# A nanobody against ribosomal protein S6, substitution by substitution

The target was ribosomal protein S6 from Prymnesiophyceae, a component of the small ribosomal subunit; the sequence may represent one domain of it. The site was a largely helical surface mixing aromatic, aliphatic and polar side chains.

Target sequence: MERDLELYEILYLVDPNFSEKELDAKINFYRDFLTQLGSQVMLQNRGKRNLSYSIKGFENATYIQMLYVGNQKLVKNLNLALGRDNTILRHLTTKIRNPPQNIY

Starting nanobody (VHH): QVQLQESGGGLVQPGGSLRLSCAASGSISRIYIMGWYRQAPGKQREQVATITASDLTNYADSVKGRFTISRDNAKNTVYLQMNSLKPEDTAVYYCNALYQDPGGLIGKSWGQGTQVTVSS

Computed backbone of the complex, before any changes:
């Protein structure tokens, strides 16, 4: 059934001027994106942090991290959604090759 | 706001087939995921099948091999082909969409549901 499942990390940077309510809605949207496609997700809000360079006119951003299980199709679909969202300043996905044994 | 209209429900005998449709309308820039959920009396609503704009799908174990989700991008419509229906498939079936409106905000909408009844 599921082939080539890997552990991925997605780090995405959200408009720092979102209220708590707006930020929660954004976080839940992308978590739901993954879980509705059968993924298991661990999420951490890393909070606001200064940027080394201005991005879309912002000097800081809210950093959201998700670890999730998926295949290349899921990664591509999530990245496409994040890239089309103007309130996502940047996103970066990395594959985790030697994950901690209990993350699965 | 996005409105979802389900159709295609009805009464069918065990082993029969039905095809559900759900059309999305309203202020839509993009639909990311559409899907079908169901709720039987006295039970919690459960996910049945979901599909992305790129045809990535997910099915509940209880319907794999019997149900097929598909979509028509030009019509903003999702379909659920339900084959080999069983009495335990009896439920109200709801359509759901995760979408982006023209202002760039994300949203989620539910339809009002369509009844599917499988009985001899």
């Amino acid at each position: 059934m599921e082939r080539d499942l890997e552990l991925y990390e997605i780090l995405y940077l959200v408009d720092p001027n979102f209220s708590e309510k707006e930020l929660d809605a954004k976080i839940n949207f992308y978590r739901d994106f993954l879980t509705q496609l059968g993924s298991q997700v661990m999420l951490q809000n890393r909070g606001k942090r200064n940027l080394s360079y201005s991005i879309k006119g912002f000097e800081n951003a809210t950093y959201i991290q998700m670890l999730y299980v998926g295949n290349q199709k899921l990664v591509k679909n999530l990245n496409l959604a994040l890239g089309r969202d103007n309130t996502i300043l940047r996103h970066l996905t990395t594959k985790i090759r030697n994950p901690p044994q209990n993350i699965y | 706001q996005v409105q979802l209209q389900e159709s295609g429900g009805g009464l069918v005998q065990p082993g029969g087939s039905l095809r559900l449709s759900c059309a999305a309308s309203g202020s839509i820039s993009r639909i990311y995921i559409m899907g079908w959920y169901r709720q039987a009396p006295g039970k919690q609503r459960e996910q049945v099948a979901t599909i992305t704009a790129s045809d990535l799908t997910n099915y509940a174990d209880s319907v794999k091999g019997r149900f097929t989700i598909s979509r028509d991008n030009a019509k903003n419509t999702v379909y659920l082909q339900m084959n080999s229906l069983k009495p335990e498939d009896t439920a109200v079936y709801y359509c759901n969409a995760l979408y982006q409106d023209p202002g760039g905000l994300i949203g989620k909408s539910w339809g009002q549901g369509t009844q599917v009844t499988v009985s001899s």

All structures were modeled, and the effects on binding are estimates from those models, untested by experiment. Numbering runs sequentially along each chain, without an antibody scheme. At each step a script made substitutions in the parent sequence, the best nanobody so far.

## Step 1: Tyr32Gly/Thr52Val/Leu56Ala

Tyr32Gly/Thr52Val/Leu56Ala gave a poorer predicted binder and was dropped. In the parent sequence, CDR1 Tyr32 lay against target Phe29, Phe33 and Ala81, CDR2 Thr52 hydrogen-bonded to target Asn77, and nearby Leu56 nestled among target Leu37, Lys73, Leu74 and Asn77. The variant could not be placed reliably, so lost packing and a missing hydroxyl were only plausible causes.

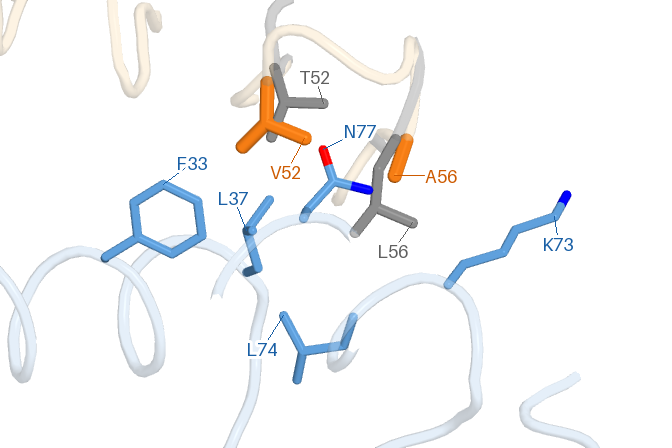
Leu56Ala and Thr52Val overlaid on the parent pose near target Leu37, Lys73, Leu74 and Asn77, with old side chains gray, new ones orange and target residues blue. Dashes in these pictures mark polar contacts in a single prediction; the discussion ignores those that don't recur across predictions.

## Step 2: Tyr32Pro/Asn58Thr/Gly107Asp

The calculation disfavored Tyr32Pro/Asn58Thr/Gly107Asp, and the starting design stayed. CDR2 Asn58 had rested on target Leu37, while CDR3 Gly107 only grazed target Phe29. No dependable pose emerged. Adding a proline and removing a glycine both restrict the backbone, which may have distorted the loops.

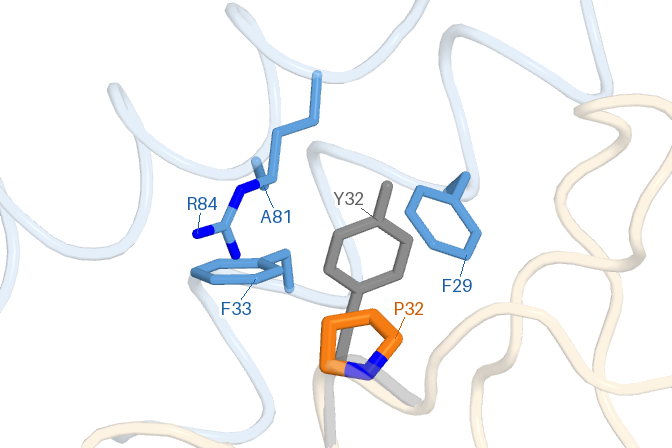
Tyr32Pro overlaid on the parent pose beside target Phe29, Phe33, Ala81 and Arg84.

## Step 3: Tyr32Asp

With Tyr32Asp, predicted affinity was far higher, and the substitution was carried forward. The aspartate kept the packing against target Phe29 and Phe33 but gave up Ala81, while binder Arg30 gained hydrogen bonds to the backbone of target Ala81 and Arg84. A carboxylate is an unlikely partner for phenyl rings, so the benefit may have been indirect, with the shorter side chain letting CDR1 settle differently.

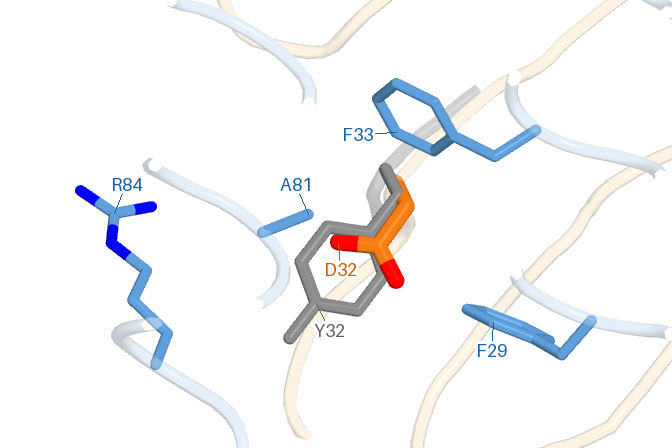
Tyr32Asp with target Phe29, Phe33, Ala81 and Arg84.

## Step 4: Leu56Ile/Leu98Val

Leu56Ile/Leu98Val was far inferior by the score and was discarded. Binder Leu56 had occupied the patch around target Leu37 and Leu74, and CDR3 Leu98 had lain across target Phe29, Asp32 and Gln36. Both replacements stay hydrophobic but branch closer to the backbone, suggesting a problem of shape, though there was no trustworthy pose to inspect.

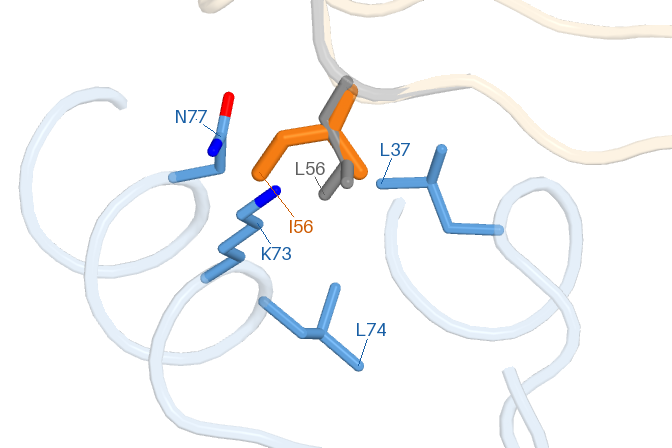
Leu56Ile superimposed on the parent pose among target Leu37, Lys73, Leu74 and Asn77.

## Step 5: Leu56Arg/Tyr99Phe/Gly107Glu

Leu56Arg/Tyr99Phe/Gly107Glu was expected to hurt badly and was not kept. CDR3 Tyr99 and Gly107 had merely brushed target Phe29, whereas binder Leu56 was well packed. An arginine there would bring positive charge beside target Lys73, a reasonable suspect, but the variant's placement was too uncertain to confirm it.

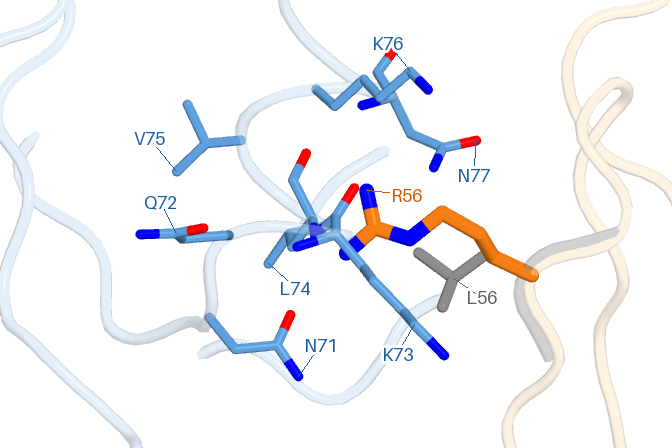
Leu56Arg laid onto the parent pose beside the target stretch from Asn71 to Asn77.

## Step 6: Leu98Ile

Leu98Ile alone made a much poorer predicted binder, so leucine stayed. Its packing against target Phe29, Asp32 and Gln36 gave way to a complex that could not be modeled with confidence. Since the residues are isomers, this CDR3 position apparently disliked branching at the beta carbon, which could also account for the result with valine in step 4.

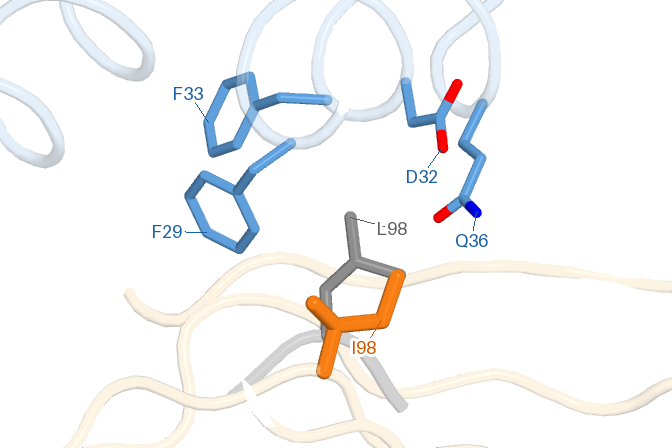
Leu98Ile with target Phe29, Asp32, Phe33 and Gln36.

## Step 7: Arg30Tyr/Gln100Arg

The calculation favored Arg30Tyr/Gln100Arg, which entered the parent sequence. In CDR1, Tyr30 still packed against target Arg84 and hydrogen-bonded to it, replacing the arginine's bonds to the target backbone. In CDR3, Arg100 reached the backbone of target Ala81 with a hydrogen bond, where glutamine had made only glancing contacts. Taking a positive side chain off target Arg84 may have helped, but neither substitution was tested alone.

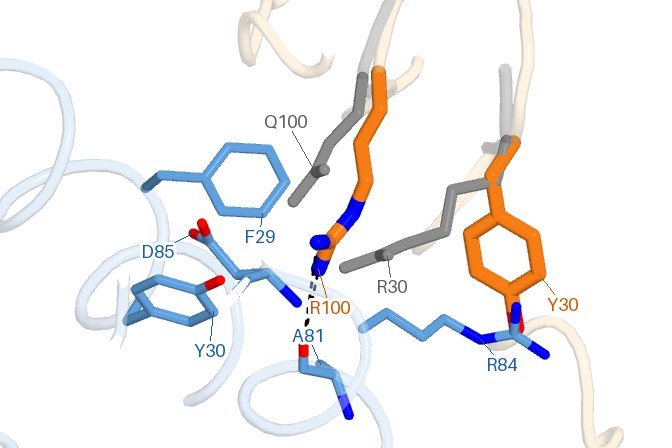
Arg30Tyr and Gln100Arg with target Phe29, Ala81, Arg84 and Asp85.

## Step 8: Asp32Ile/Thr52Met/Arg100Leu

Predicted affinity was far lower for Asp32Ile/Thr52Met/Arg100Leu, which was set aside. Each CDR traded a polar side chain for a hydrophobic one, removing the groups through which binder Thr52 bonded to target Asn77 and binder Arg100 to target Ala81. Without a credible pose, the blame could not be apportioned.

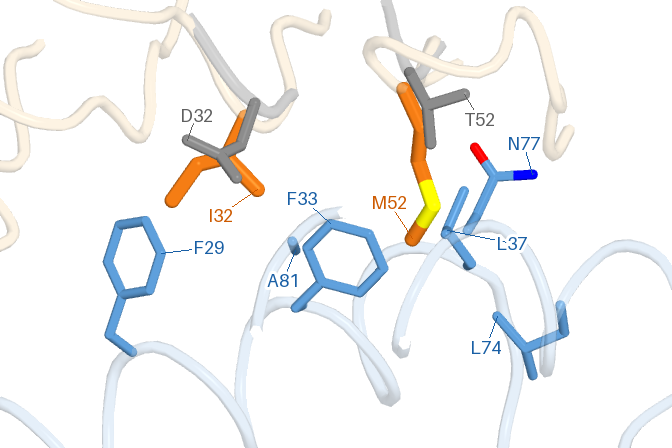
Thr52Met and Asp32Ile overlaid on the parent pose near target Phe29, Phe33, Leu37 and Asn77.

## Step 9: Ala53Ser

Ala53Ser left predicted affinity about the same and was not adopted. This CDR2 alanine had no persistent contact, and serine only skimmed target Arg84. Binder Asp32 gained a salt bridge to that arginine while binder Arg100 brought a like charge near it, effects that perhaps canceled.

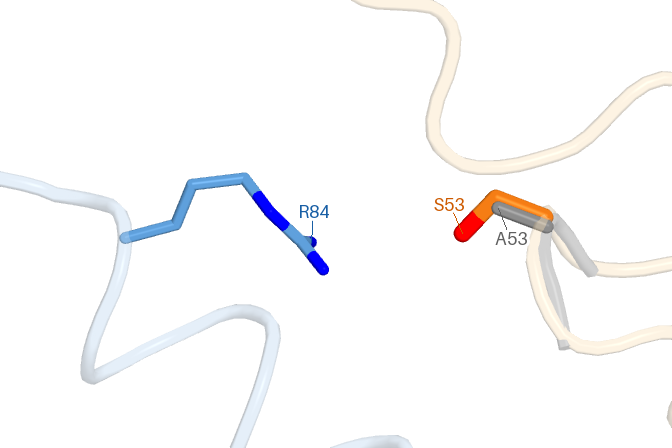
Ala53Ser beside target Arg84.

## Step 10: Leu56Ser/Arg100Leu

Leu56Ser/Arg100Leu was strongly disfavored by the calculation, and the parent sequence stood. Binder Ser56 touched target Lys73 and hydrogen-bonded to Asn77 but lost Leu37 and Leu74. Binder Ser54 also bonded to target Asn77, while binder Thr52 let go of it. In CDR3, Leu100 exchanged the bond to target Ala81 for packing against Arg84. The new polar contacts seemingly could not repay the losses.

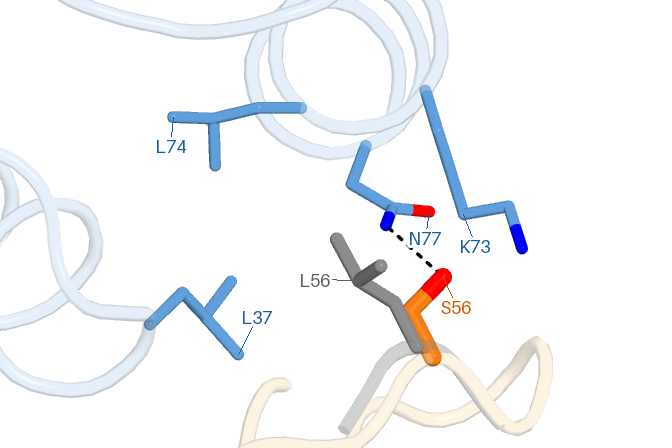
Leu56Ser with target Leu37, Lys73, Leu74 and Asn77.

## Step 11: Asp32Arg/Thr52Pro

Asp32Arg/Thr52Pro produced a far poorer predicted binder and went no further. Arginine put a long cation where the short CDR1 aspartate had met target Phe29 and Phe33, and proline removed the CDR2 hydroxyl that faced target Asn77. Either could have been disruptive; the modeling gave no reliable arrangement.

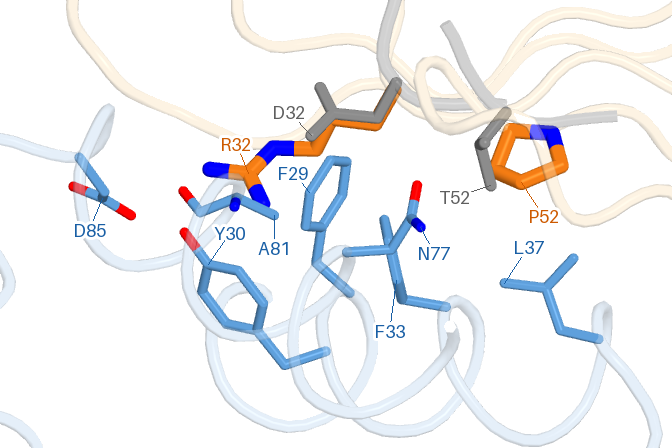
Asp32Arg and Thr52Pro superimposed on the parent pose near target Phe29, Phe33, Leu37 and Asn77.

## Step 12: Ser29Gly/Ser54Asp/Ile106Gly

Ser29Gly/Ser54Asp/Ile106Gly was superior by the score and became the parent sequence. CDR2 Ser54 had hardly reached the target, whereas Asp54 packed against target Leu80 and formed a salt bridge with Arg84. CDR3 Gly106 surrendered the isoleucine's packing against target Lys26 and Phe29, and CDR1 position 29 had no steady contact either way.

Binder Arg100 now leaned on target Phe29, binder Leu98 shifted its contact from target Gln36 to Phe33, and framework Tyr37 lost its hydrogen bond to target Gln36. The gain could not be assigned to any single substitution.

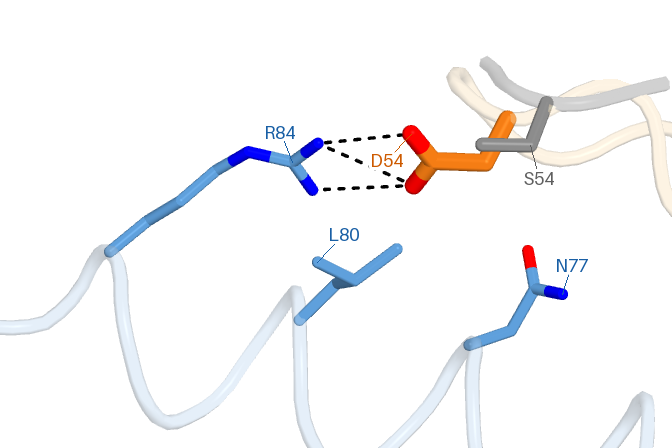
Ser54Asp with target Asn77, Leu80 and Arg84.

## Step 13: Asp32Tyr/Arg100Leu

For Asp32Tyr/Arg100Leu, predicted affinity was lower, and neither was retained. The restored binder Tyr32 added packing against target Ala81 and Arg84 and bonded to the Ala81 backbone, which binder Leu100 no longer did. Meanwhile, binder Tyr30 and Asp54 lost their polar links to target Arg84, and Asp54 left target Leu80. The bulky ring may have displaced more useful partners, consistent with step 3.

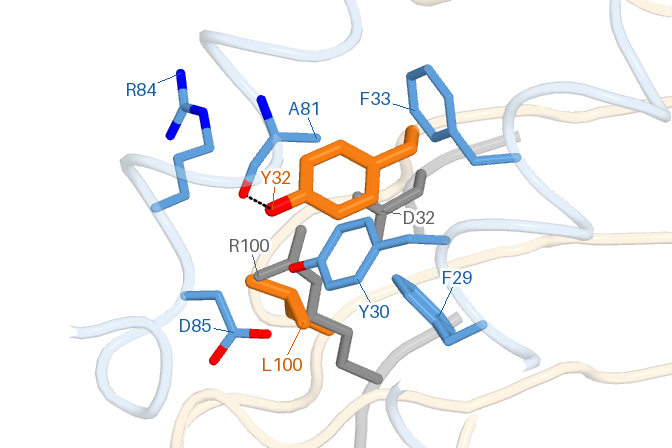
Asp32Tyr and Arg100Leu with target Phe29, Phe33, Ala81 and Arg84.

## Step 14: Tyr30Asp/Asp32Ile/Tyr99Phe

Tyr30Asp/Asp32Ile/Tyr99Phe was expected to hurt and was dropped. Binder Asp30 lost the tyrosine's hold on target Arg84, while binder Ile32 and Phe99 kept their predecessors' contacts. Binder Arg100 gained contacts with target Tyr30, Arg84 and Asp85, evidently too little to compensate. The missing CDR1 ring was the most visible loss, though its effect was not isolated.

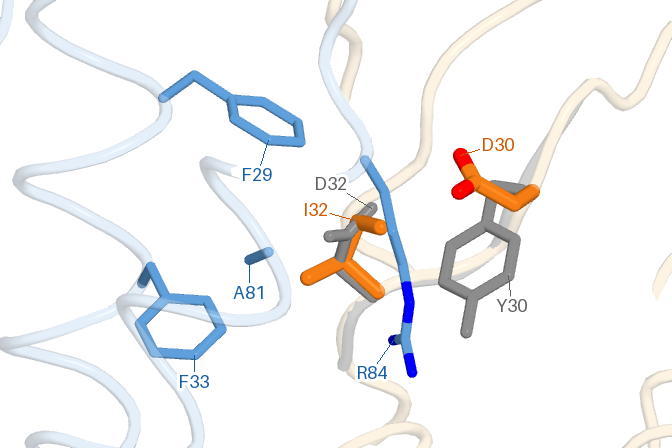
Asp32Ile and Tyr30Asp with target Phe29, Phe33, Ala81 and Arg84.

## Step 15: Asp54Gln

Asp54Gln was about level by the score, so aspartate remained. Glutamine preserved the packing against target Leu80 but not the salt bridge to Arg84. That bridge therefore seemed to contribute little, as often happens when charges must shed water to pair.

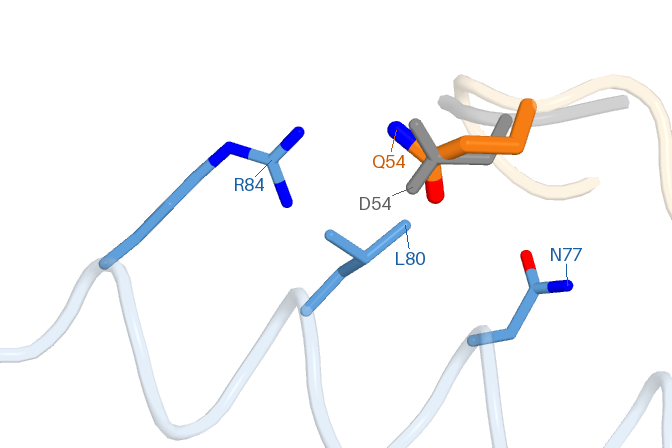
Asp54Gln with target Asn77, Leu80 and Arg84.

## Step 16: Leu56Met

The calculation was essentially indifferent to Leu56Met, and leucine was kept. Methionine reproduced the contacts with target Leu37, Lys73, Leu74 and Asn77. A flexible hydrophobic chain of similar size apparently covered this patch equally well.

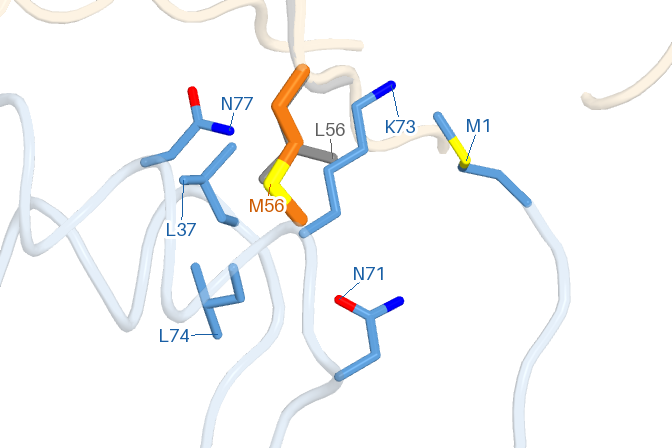
Leu56Met with target Leu37, Lys73, Leu74 and Asn77.

## Step 17: Thr52Ser/Tyr99Phe/Arg100Glu

Thr52Ser/Tyr99Phe/Arg100Glu proved inferior by the score and was discarded. Binder Ser52 held the hydrogen bond to target Asn77 but no longer packed against it, and binder Phe99 remained peripheral. Binder Glu100 lost the bond to target Ala81 and sat near target Asp85, where repulsion probably cost something. New contacts from CDR3 Gly104 to target Lys26, and from CDR3 Leu105 to target Phe18 and Glu22, did not rescue the variant.

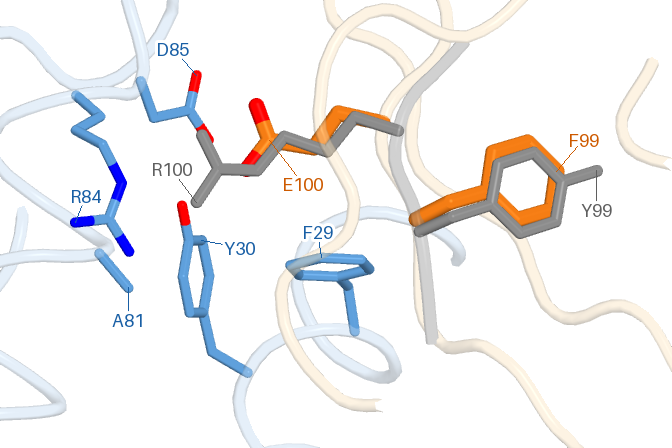
Arg100Glu and Tyr99Phe with target Phe29, Ala81, Arg84 and Asp85.

## Step 18: Asp54Glu/Arg100Leu/Gly107Tyr

Asp54Glu/Arg100Leu/Gly107Tyr was a comparable predicted binder, leaving the parent sequence unchanged. Binder Glu54 retained target Leu80 and Arg84, and binder Tyr107, like the glycine, only grazed target Phe29. Binder Leu100 lost the Ala81 bond but lay against target Phe29 and Asp85. New polar links from binder Asp32, Asn96 and Gly104 to target Arg84, Gln36 and Lys26, respectively, may have compensated. Arg100Leu therefore need not explain the losses in steps 8, 10 and 13.

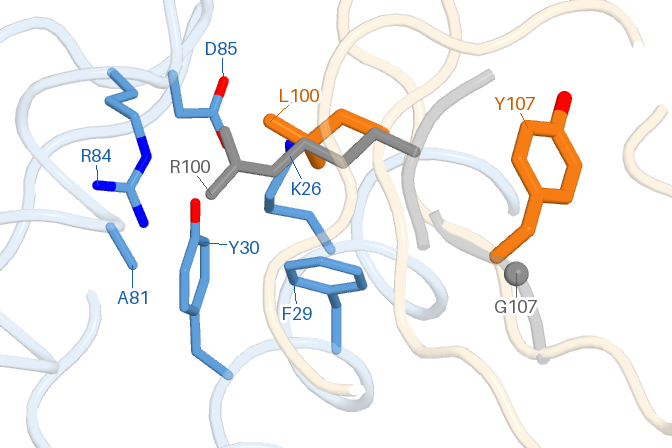
Arg100Leu and Gly107Tyr with target Lys26, Phe29, Ala81 and Asp85.

## The final design and what this target wants

The best design came from step 12. It carried Ser29Gly/Arg30Tyr/Tyr32Asp/Ser54Asp/Gln100Arg/Ile106Gly and was a far better predicted binder than the start, with a confidently modeled interface.

Final sequence: QVQLQESGGGLVQPGGSLRLSCAASGSIGYIDIMGWYRQAPGKQREQVATITADDLTNYADSVKGRFTISRDNAKNTVYLQMNSLKPEDTAVYYCNALYRDPGGLGGKSWGQGTQVTVSS

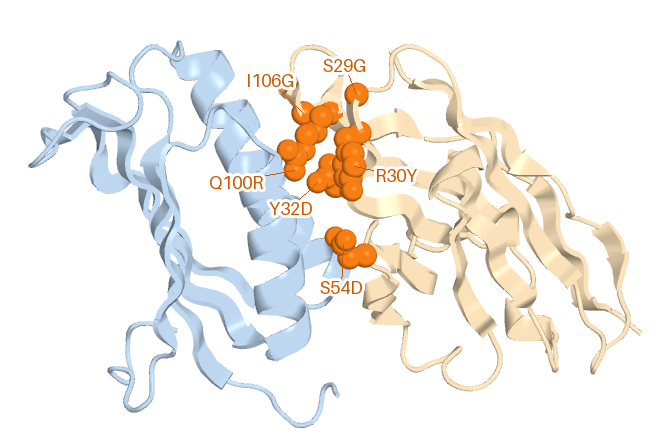
The whole final complex, with the target pale blue, the binder pale orange and side chains that differ from the start as orange spheres.

The predictions favored well-fitted hydrophobic side chains on the target helices: leucine at binder position 98 against target Phe29 and Phe33, and leucine or methionine at binder position 56 against target Leu37 and Leu74. At binder position 32 they strongly preferred aspartate to tyrosine, the only gain traced to a single substitution.

Around that core, they favored binder Tyr30 on target Arg84, binder Thr52 on target Asn77 and binder Arg100 at the backbone of target Ala81, although this evidence came from combined substitutions and Leu100 was tolerated in one setting. Binder position 54 accepted aspartate, glutamine or glutamate, all reaching target Leu80. Other contacts were never varied: binder Ile33 and Asn58 on target Leu37, binder Gln47 and Thr50 on target Gln36, and salt bridges from binder Lys64 and Lys108 to target Glu2 and Asp32.

The predictions argued most clearly against beta branching at binder position 98. More tentatively, they disfavored small or positively charged residues at binder position 56, bulky ones at 32, loss of the hydroxyl at 52, and an acid at 100 beside target Asp85.